# A two-helix minibinder on Ignavibacteria archease

The binder covers a surface of archease, from an Ignavibacteria bacterium, made of an acid-rich helical face, neighbouring strands and a loop bearing tyrosine and histidine. All structures and binding changes here are computational predictions, unconfirmed by measurement.

Target sequence: MTYKFLDHTADIGIEVIAPDLKQAFIEAIFGLLELIFNKSFKEFDIKNGFEILEIESNDLESLFVDTLNEILFLIDSRKIIPLKPEIIVMSNNTLKLKYNPMNFDYSKFPVQLYVKAVTYHQLEINQSNELTTIKFYLDI

Starting binder, 64 residues: MRELRRRLSALNERQKEVYREANAAERENGAIPEELQEALEVLSDQLDEVREAGSEEARREARQ

Modelled complex:
């Protein structure tokens, strides 16, 4: 599974490729974090407990956008980076995301790109028998 | 914090409604109409306000 950043014309996009929907959502979170901080958090962890974020939405597209905008809220509002993200329950319109919250400040983890929102602009979620791909764009 | 997350969810739903039209117009005509661009800018500003309010509330809680 992997992600890549799309060509810049007016907006910044991320394309995610993973074996299934859970892993695609997780890859999208890592891609978003890497875009914001210019640093991969895949190997980071912290040993002081965990939090669970519960999200209920009307459909799969809303679930994705709501989840990633909650990640932005954690970063911007609570000043935490959600390490070791894991989806422990998922359907097409609900999920529970477990993560290990790491408090940070901008002097130690400078923001390289300010993201205003994860958007529905040209949002694509495609599931095949063997792959899930997600292409999404950010408001900068 | 619960109220701010509720407002975030409501703003995301409004974003979905506007982008449904904007995406269709962009595919048909190559551009998002000015009226929809203005609506998206308002939503973008409102999302920033929610996150700033959350940052302020988190700082208040940390001071207890």
């Amino acid at each position: 599974m992997t992600y890549k950043f799309l060509d810049h014309t007016a907006d910044i996009g991320i394309e995610v490729i993973a074996p299934d929907l859970k892993q695609a959502f997780i890859e999208a979170i890592f891609g978003l974090l890497e875009l914001i901080f210019n640093k991969s958090f895949k190997e980071f962890d912290i040993k002081n407990g965990f939090e669970i974020l519960e999200i209920e939405s009307n459909d799969l597209e809303s679930l994705f956008v709501d989840t990633l905008n909650e990640i932005l809220f954690l970063i911007d509002s609570r000043k935490i980076i959600p390490l070791k993200p894991e989806i422990i329950v998922m359907s097409n319109n609900t999920l529970k995301l477990k993560y290990n919250p790491m408090n940070f400040d901008y002097s130690k983890f400078p923001v390289q790109l300010y993201v205003k929102a994860v958007t529905y602009h040209q949002l694509e979620i495609n599931q095949s028998n063997e792959l899930t791909t997600i292409k999404f764009y950010l408001d900068i | 914090m619960r109220e701010l997350r509720r407002r975030l969810s409501a703003l995301n739903e409004r974003q979905k409604e506007v982008y449904r039209e904007a995406n269709a117009a962009e595919r048909e005509n190559g551009a998002i109409p000015e009226e929809l661009q203005e609506a998206l800018e308002v939503l973008s500003d409102q999302l920033d306000e929610v996150r700033e309010a959350g940052s302020e509330e988190a700082r208040r809680e940390a001071r207890q």

At the start, binder helix 1 runs from target F73 past E70, D66 and D59 to the T119–Q122 loop. Helix 2 lies against target D139, K116 and D76. Substitutions are always in the binder, and each candidate is compared with the working design, the best so far.

## The acidic patch and the F73 edge

Candidate 1 combines E13→K and K16→R in helix 1 with I32→F in the connecting loop, and is flagged as probably binding far more loosely than the working design. No reliable pose emerges. Before, K16 made a salt bridge with target D59, hydrogen-bonded to S62 and rested on Y120, while E13 and I32 only grazed target N58 and H121. Arginine keeps the charge but may fit this niche poorly, though any of the three could be responsible.

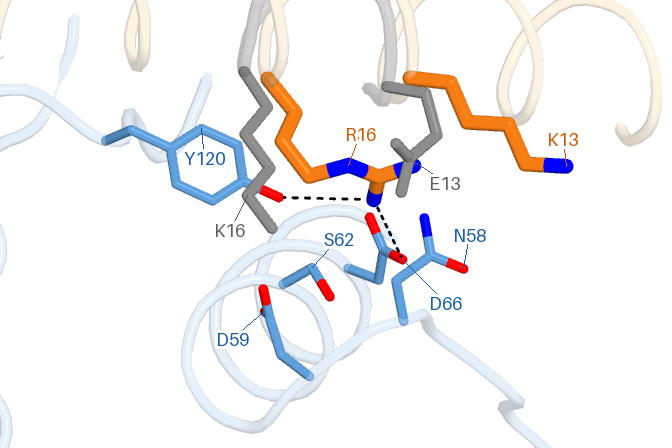
K16→R and E13→K near target N58, D59, S62, D66 and Y120, with old side chains gray, new ones orange and target residues blue. Each close-up shows one of several predicted models, with close polar atoms joined by dashes; some don't hold up in repeat predictions, and the text doesn't count them.

Candidate 2, S55→K in helix 2, has an estimated affinity close to that of the working design. Serine's hydrogen bond to target K79 gives way to lysine lying against D76, and binder R51 moves its packing from target K116 to Y114. This looks like an even trade, and it is not kept.

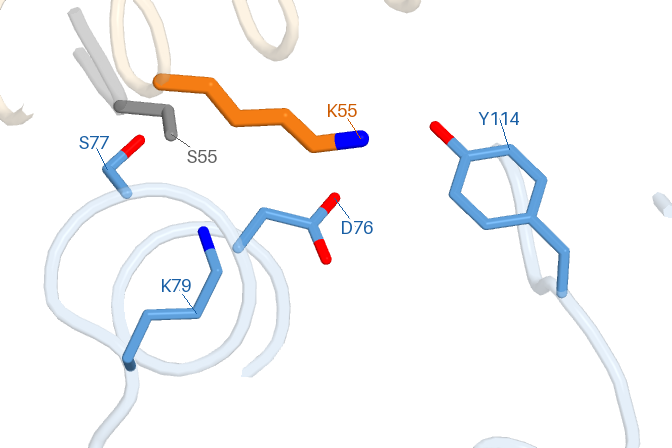
S55→K with target D76, S77, K79 and Y114.

For candidate 3, with Q15→R and K16→Q in helix 1 and A58→V in helix 2, predicted binding worsens sharply. The complex cannot be placed with confidence. Q15 had lain on target T119 and Y120 and bonded to the Y120 backbone, while A58 brushed S77 and R78. Glutamine at 16 cannot form the salt bridge to target D59, one possible cause among several.

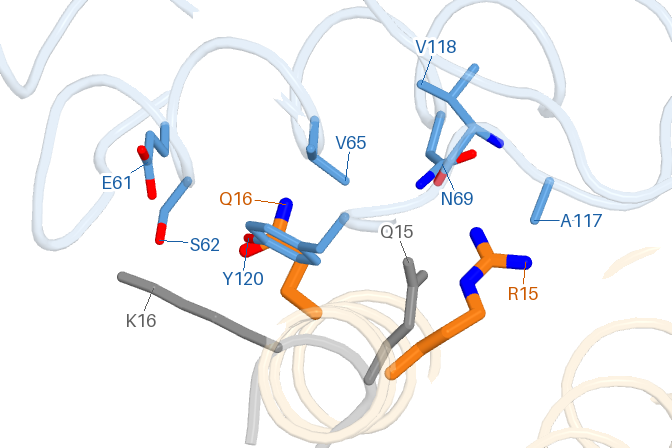
Q15→R and K16→Q, laid onto the earlier pose, near target E61, S62, V65, N69 and Y120.

Introducing G54→N into helix 2 for candidate 4 leaves predicted affinity about where it was. Glycine skimmed target F73 and S77, and the polar asparagine only skims F73. The pose shifts: binder M1, L4 and L8 leave F73, while N23 and S55 gain hydrogen bonds to target Q122 and S77. The changes appear to cancel, and G54 stays.

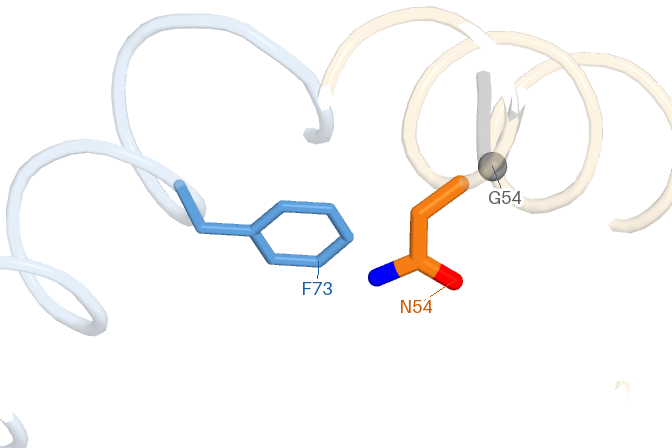
G54→N beside target F73, with the old binder laid onto the new pose.

Candidate 5, Q15→E in helix 1, is modelled as on par with the working design. Glutamate lacks the amide hydrogens to donate to a backbone carbonyl; the bond to target Y120 goes, and contact with T119 and Y120 becomes faint. Binder R5 also loses its salt bridge to target E70, and M1 and L4 leave F73. New hydrogen bonds from binder N23, S44 and S55 may compensate. Q15 is retained.

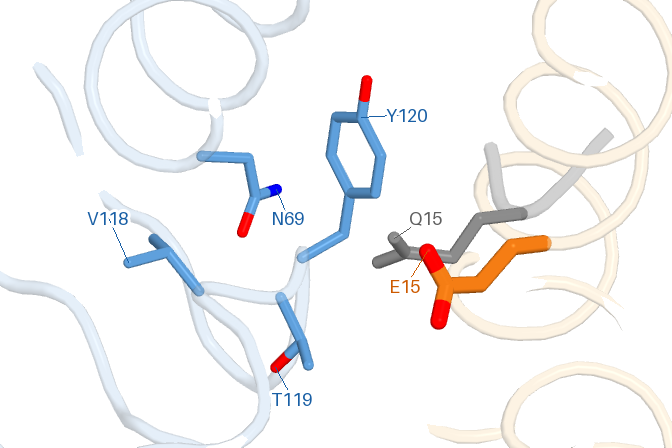
Q15→E with target N69, V118, T119 and Y120.

Candidate 6, containing R5→N and Y19→H in helix 1 and L47→N in helix 2, is expected to bind much more loosely. It yields no trustworthy pose. It gives up the charge that paired with target E70, shrinks the ring lying across T119, Y120 and H121, and makes polar a leucine at the fringe of target K116 and A117. These effects cannot be separated.

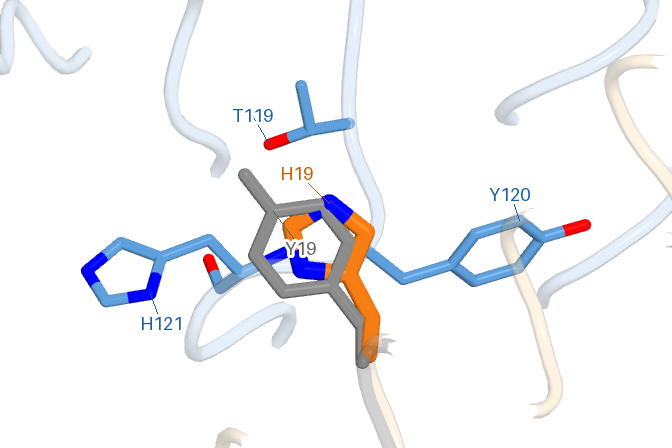
Y19→H against target T119, Y120 and H121.

## Helix 1 along the target helix and loop

Candidate 7 brings together S9→K and E17→A in helix 1 and S55→K in helix 2, and is flagged as probably tighter. S9 had no stable contact, whereas K9 reaches the backbone of target E56 and forms a salt bridge with D66. Position 17 stays off the target. K55 again swaps the bond to target K79 for packing on D76, and binder V50 settles on F73.

Since S55→K alone was neutral, a long cation reaching the acidic face from position 9 is an attractive explanation, but no candidate isolates it. All three substitutions enter the working design.

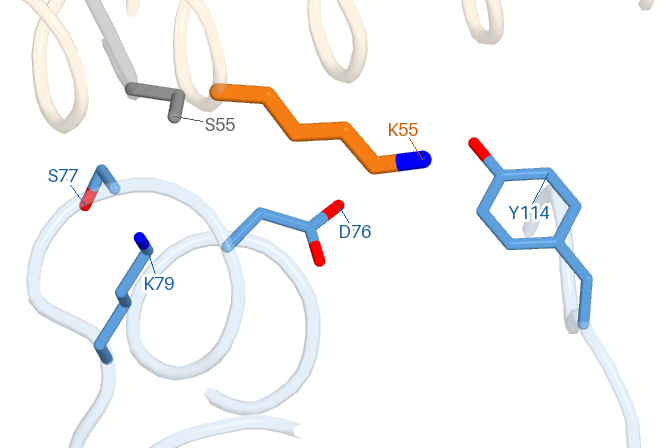
S55→K among target D76, S77, K79 and Y114.

Candidate 8, with M1→F at the N-terminus, K16→L in helix 1 and S44→E in helix 2, has a far lower estimated affinity. No dependable pose is found. M1 had rested on target F73 and S77. Leucine cannot replace the bonds from K16 to target D59 and S62, and glutamate puts a negative charge where S44 bonded to target D139. Either could plausibly hurt.

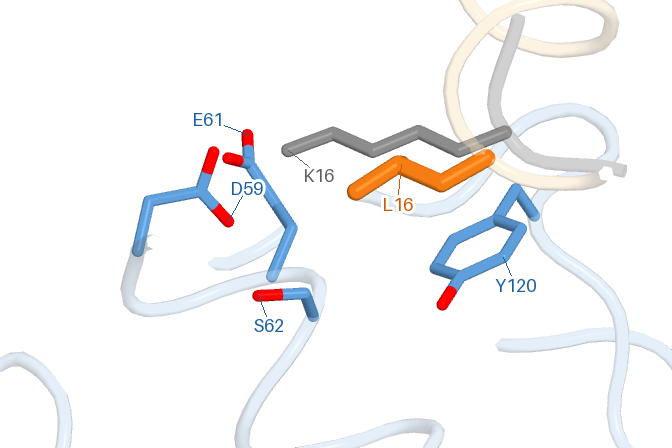
K16→L with target D59, E61, S62 and Y120.

With N23→T in helix 1, candidate 9, predicted binding worsens. Asparagine hydrogen-bonded to the backbone of target Y120 and Q122 and packed against H121 and Q122. The shorter, branched threonine holds no lasting contact, and binder E26 loses its bonds to H121 and Q122 as well. The amide seems to secure this whole end of the helix.

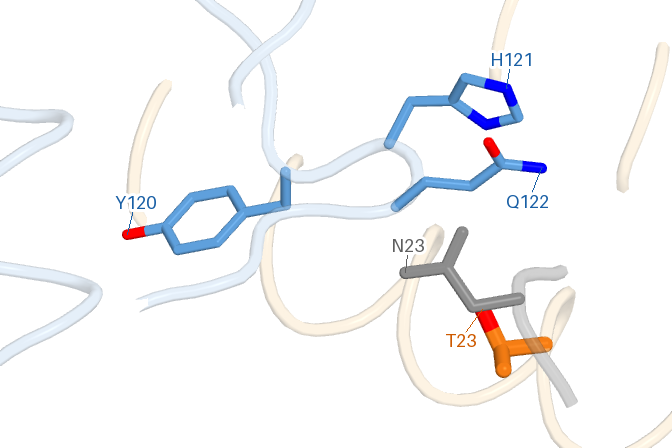
N23→T beside target Y120, H121 and Q122.

Introducing L8→E, N12→D and Q15→F into helix 1 for candidate 10 greatly lowers predicted affinity. The binder's placement becomes uncertain. L8 had lain on target N69, E70 and F73, N12 had bonded to D66 and N69, and Q15 to the backbone of V118 and Y120. Two new carboxylates facing an acidic helix may be repelled, and phenylalanine cannot supply those backbone bonds, but the blame cannot be assigned.

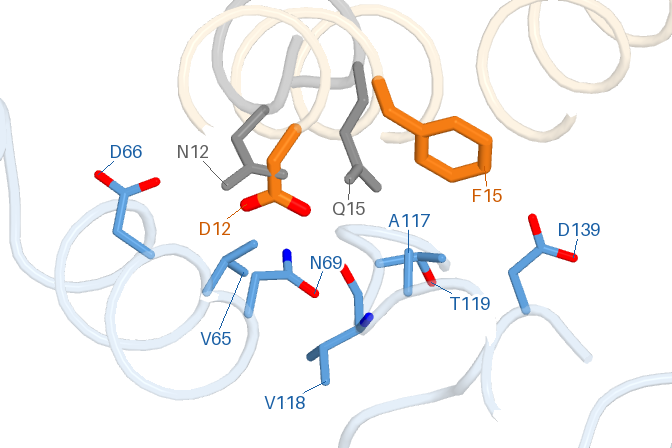
Q15→F and N12→D, laid onto the earlier pose, near target V65, D66, N69, V118 and T119.

## The contacts around H121

Candidate 11, I32→Q in the binder's loop, performs far worse in the prediction. Isoleucine hardly met target H121, and glutamine actually gains a hydrogen bond to it. However, binder E26 loses its own bond to H121, N23 stops packing on Q122, and V50 leaves F73, while R51 regains contacts with target S77 and K116. The new bond may come at the expense of a better arrangement.

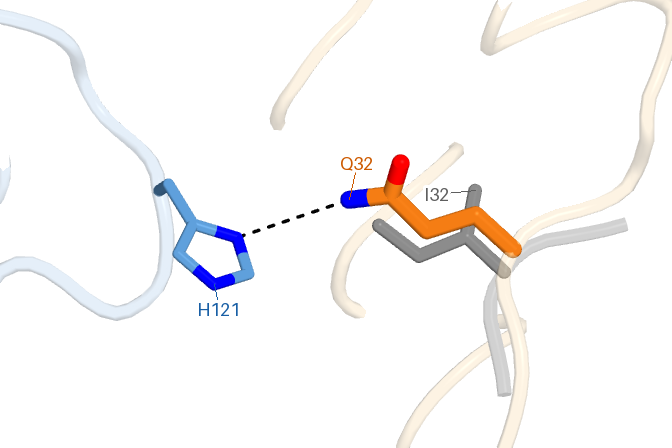
I32→Q next to target H121.

Candidate 12, containing M1→F at the N-terminus, Y19→W in helix 1 and the reversion K55→S in helix 2, is expected to bind more loosely. F1 keeps target F73 and exchanges S77 for R78. W19 covers the same three loop residues as tyrosine, and S55 returns from target D76 to K79. Binder L8 leaves F73, Q15 loses its bond to Y120, and N23 its packing on Q122. The larger rings may disturb the seating of helix 1, though neither is tested alone.

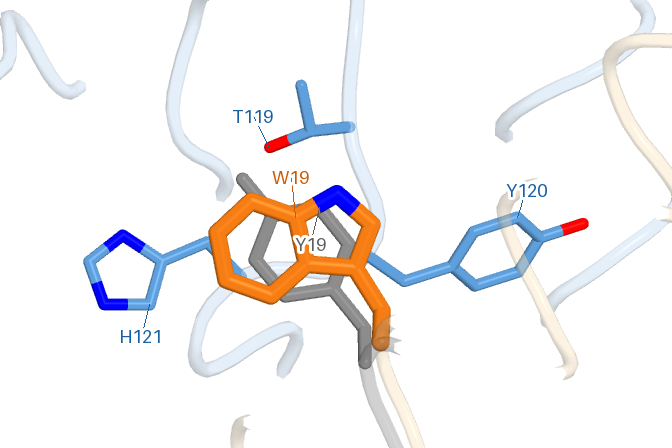
Y19→W against target T119, Y120 and H121.

Candidate 13, I32→Y in the binder's loop, is flagged as probably much looser. It has no convincing pose, which the loss of a glancing contact with target H121 does not explain. Given that glutamine also fares badly, isoleucine may be supporting the binder's own shape at the turn between its helices.

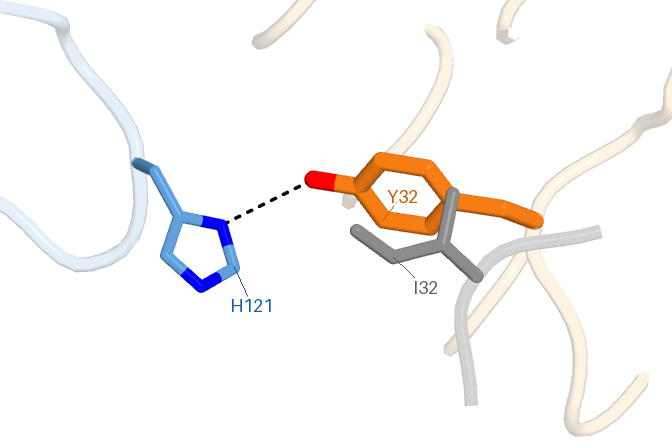
I32→Y next to target H121.

## The F73 face and the two ends of helix 1

Candidate 14, G54→M in helix 2, has a far higher estimated affinity. Glycine only bordered target F73, D76 and S77, but methionine packs against the F73 ring. The pose shifts, with binder M1, L4 and R5 releasing F73. Binder D48 and K55 gain salt bridges to target K116 and D76, and the N23 backbone bonds to Q122.

Asparagine here, on the starting binder, also shifted the pose but gave no benefit, which suggests that the ring wants a longer, nonpolar partner. Methionine also favors a helix more than glycine does. This becomes the working design.

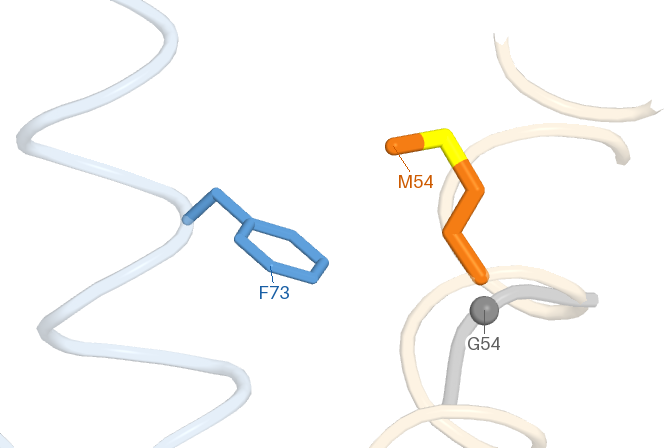
G54→M beside target F73, with the old binder laid onto the new pose.

For candidate 15, N23→Y in helix 1, predicted binding worsens greatly. All of the asparagine's contacts with target Y120, H121 and Q122 vanish, and tyrosine makes none that persist. Binder E26 again lets go, and Y19 leaves target T119. New polar contacts from binder K9, E13 and R20 to target D66, S62 and D59 do not make up for it. As with threonine, the likely problem is losing an amide that matches the loop backbone.

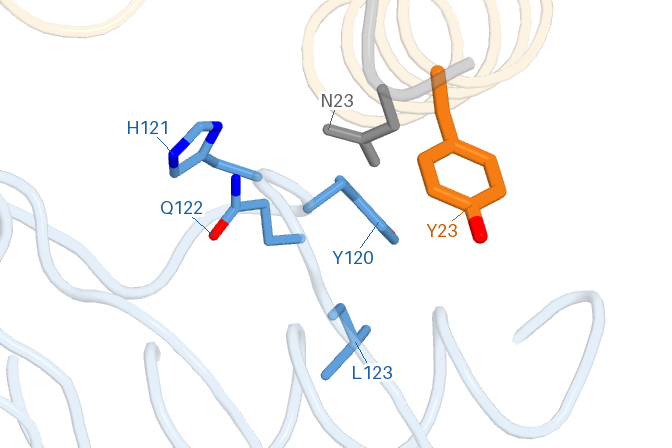
N23→Y with target Y120, H121, Q122 and L123.

Introducing Q15→E into helix 1 again, as candidate 16, keeps predicted affinity about level. In this pose glutamine is only in passing contact with target T119 and Y120, and glutamate with Y120 alone. There appears to be little to lose, and Q15 remains.

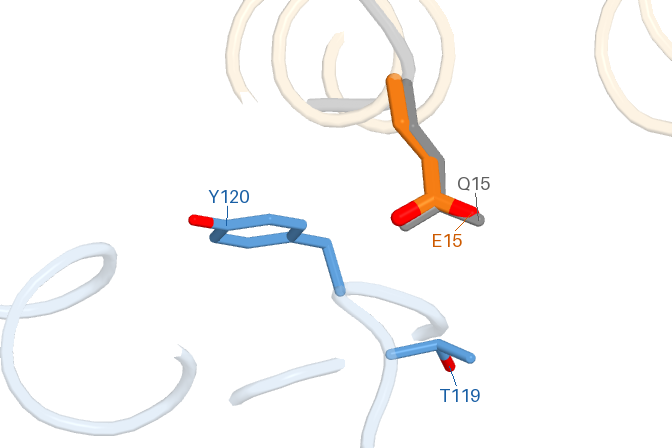
Q15→E near target T119 and Y120.

Candidate 17, with R5→V in helix 1 and D48→P and A58→G in helix 2, is modelled as far worse. V5 loses the salt bridge to target E70, P48 merely touches K116 where aspartate paired with it, and G58 no longer reaches S77. The pose shifts, and binder S44 gains hydrogen bonds while K9, N23 and K55 each lose a contact. Proline and glycine may also destabilize helix 2, but no single cause is isolated.

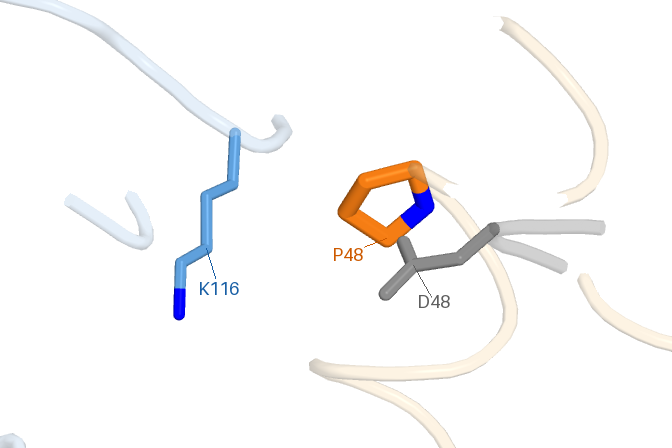
D48→P beside target K116.

Candidate 18, containing only R5→D in helix 1, is expected to bind far more loosely. The salt bridge to target E70 is gone, and aspartate finds no partner. Binder K9 loses target E56, M54 loses F73, and binder E61 loses R78, despite new contacts from S44 and K55. Candidate 5 tolerated losing the E70 bridge, so repulsion from the acidic face may matter more than the missing bridge itself.

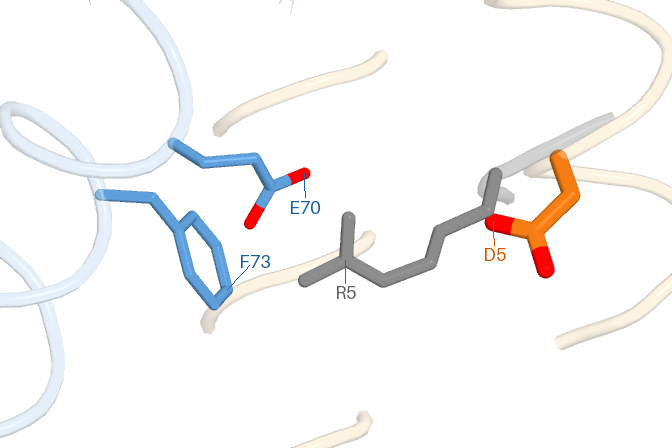
R5→D with target E70 and F73.

Candidate 19, E26→P in helix 1, is flagged as probably far looser. Proline cannot make glutamate's hydrogen bonds to target H121 and Q122, and it may distort the helix, since binder N23 also loses contacts with both. Salt bridges gained from binder K9 and R20 to target D66 and D59 again fail to compensate.

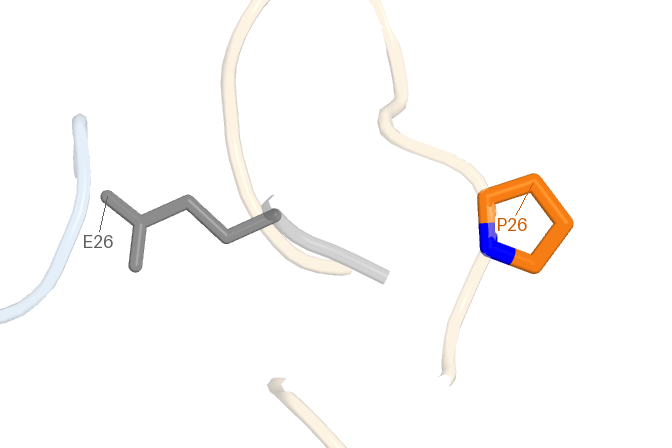
E26→P, with the old binder laid onto the new pose and no target residue close enough to draw.

## The whole interface

The best design is candidate 14, carrying S9→K, E17→A, G54→M and S55→K. It has a confidently modelled interface and is predicted to bind far better than the starting binder.

Its sequence: MRELRRRLKALNERQKAVYREANAAERENGAIPEELQEALEVLSDQLDEVREAMKEEARREARQ

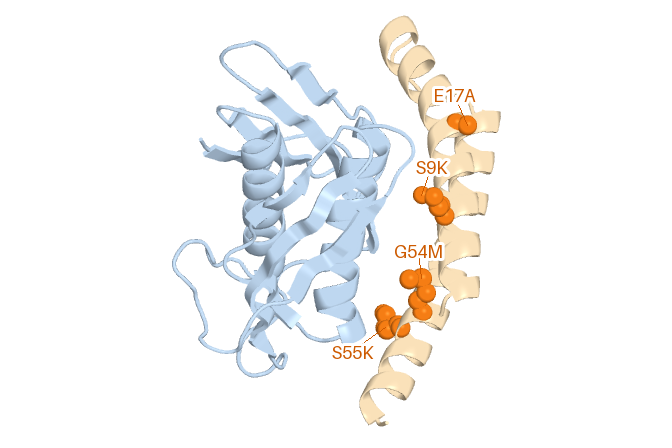
The final complex, with the target pale blue, the binder pale orange and side chains that differ from the start as orange spheres.

On helix 1, the predictions favor positive side chains toward the target's acidic face: binder R5 at E70, K9 at the E56 backbone and K16 at D59 and S62. At the target's T119–Q122 loop they favor an aromatic at binder position 19, the asparagine amide at 23 and a hydrogen-bond acceptor at 26. The evidence for K9, K16 and Y19 comes only from combined substitutions. Position 15 accepts glutamine or glutamate.

On helix 2, they favor a flexible hydrophobic side chain at 54 against target F73, the clearest single gain. Around it sit complementary charges, with binder D48, K55 and E61 meeting target K116, D76 and R78, and a small A58 rests on S77.

They disfavor an acid at binder position 5, threonine or tyrosine at 23, proline in the contacting helices, and replacing I32, however little it touches the target. Extra salt bridges elsewhere do not appear to repay a lost hold on H121 and Q122.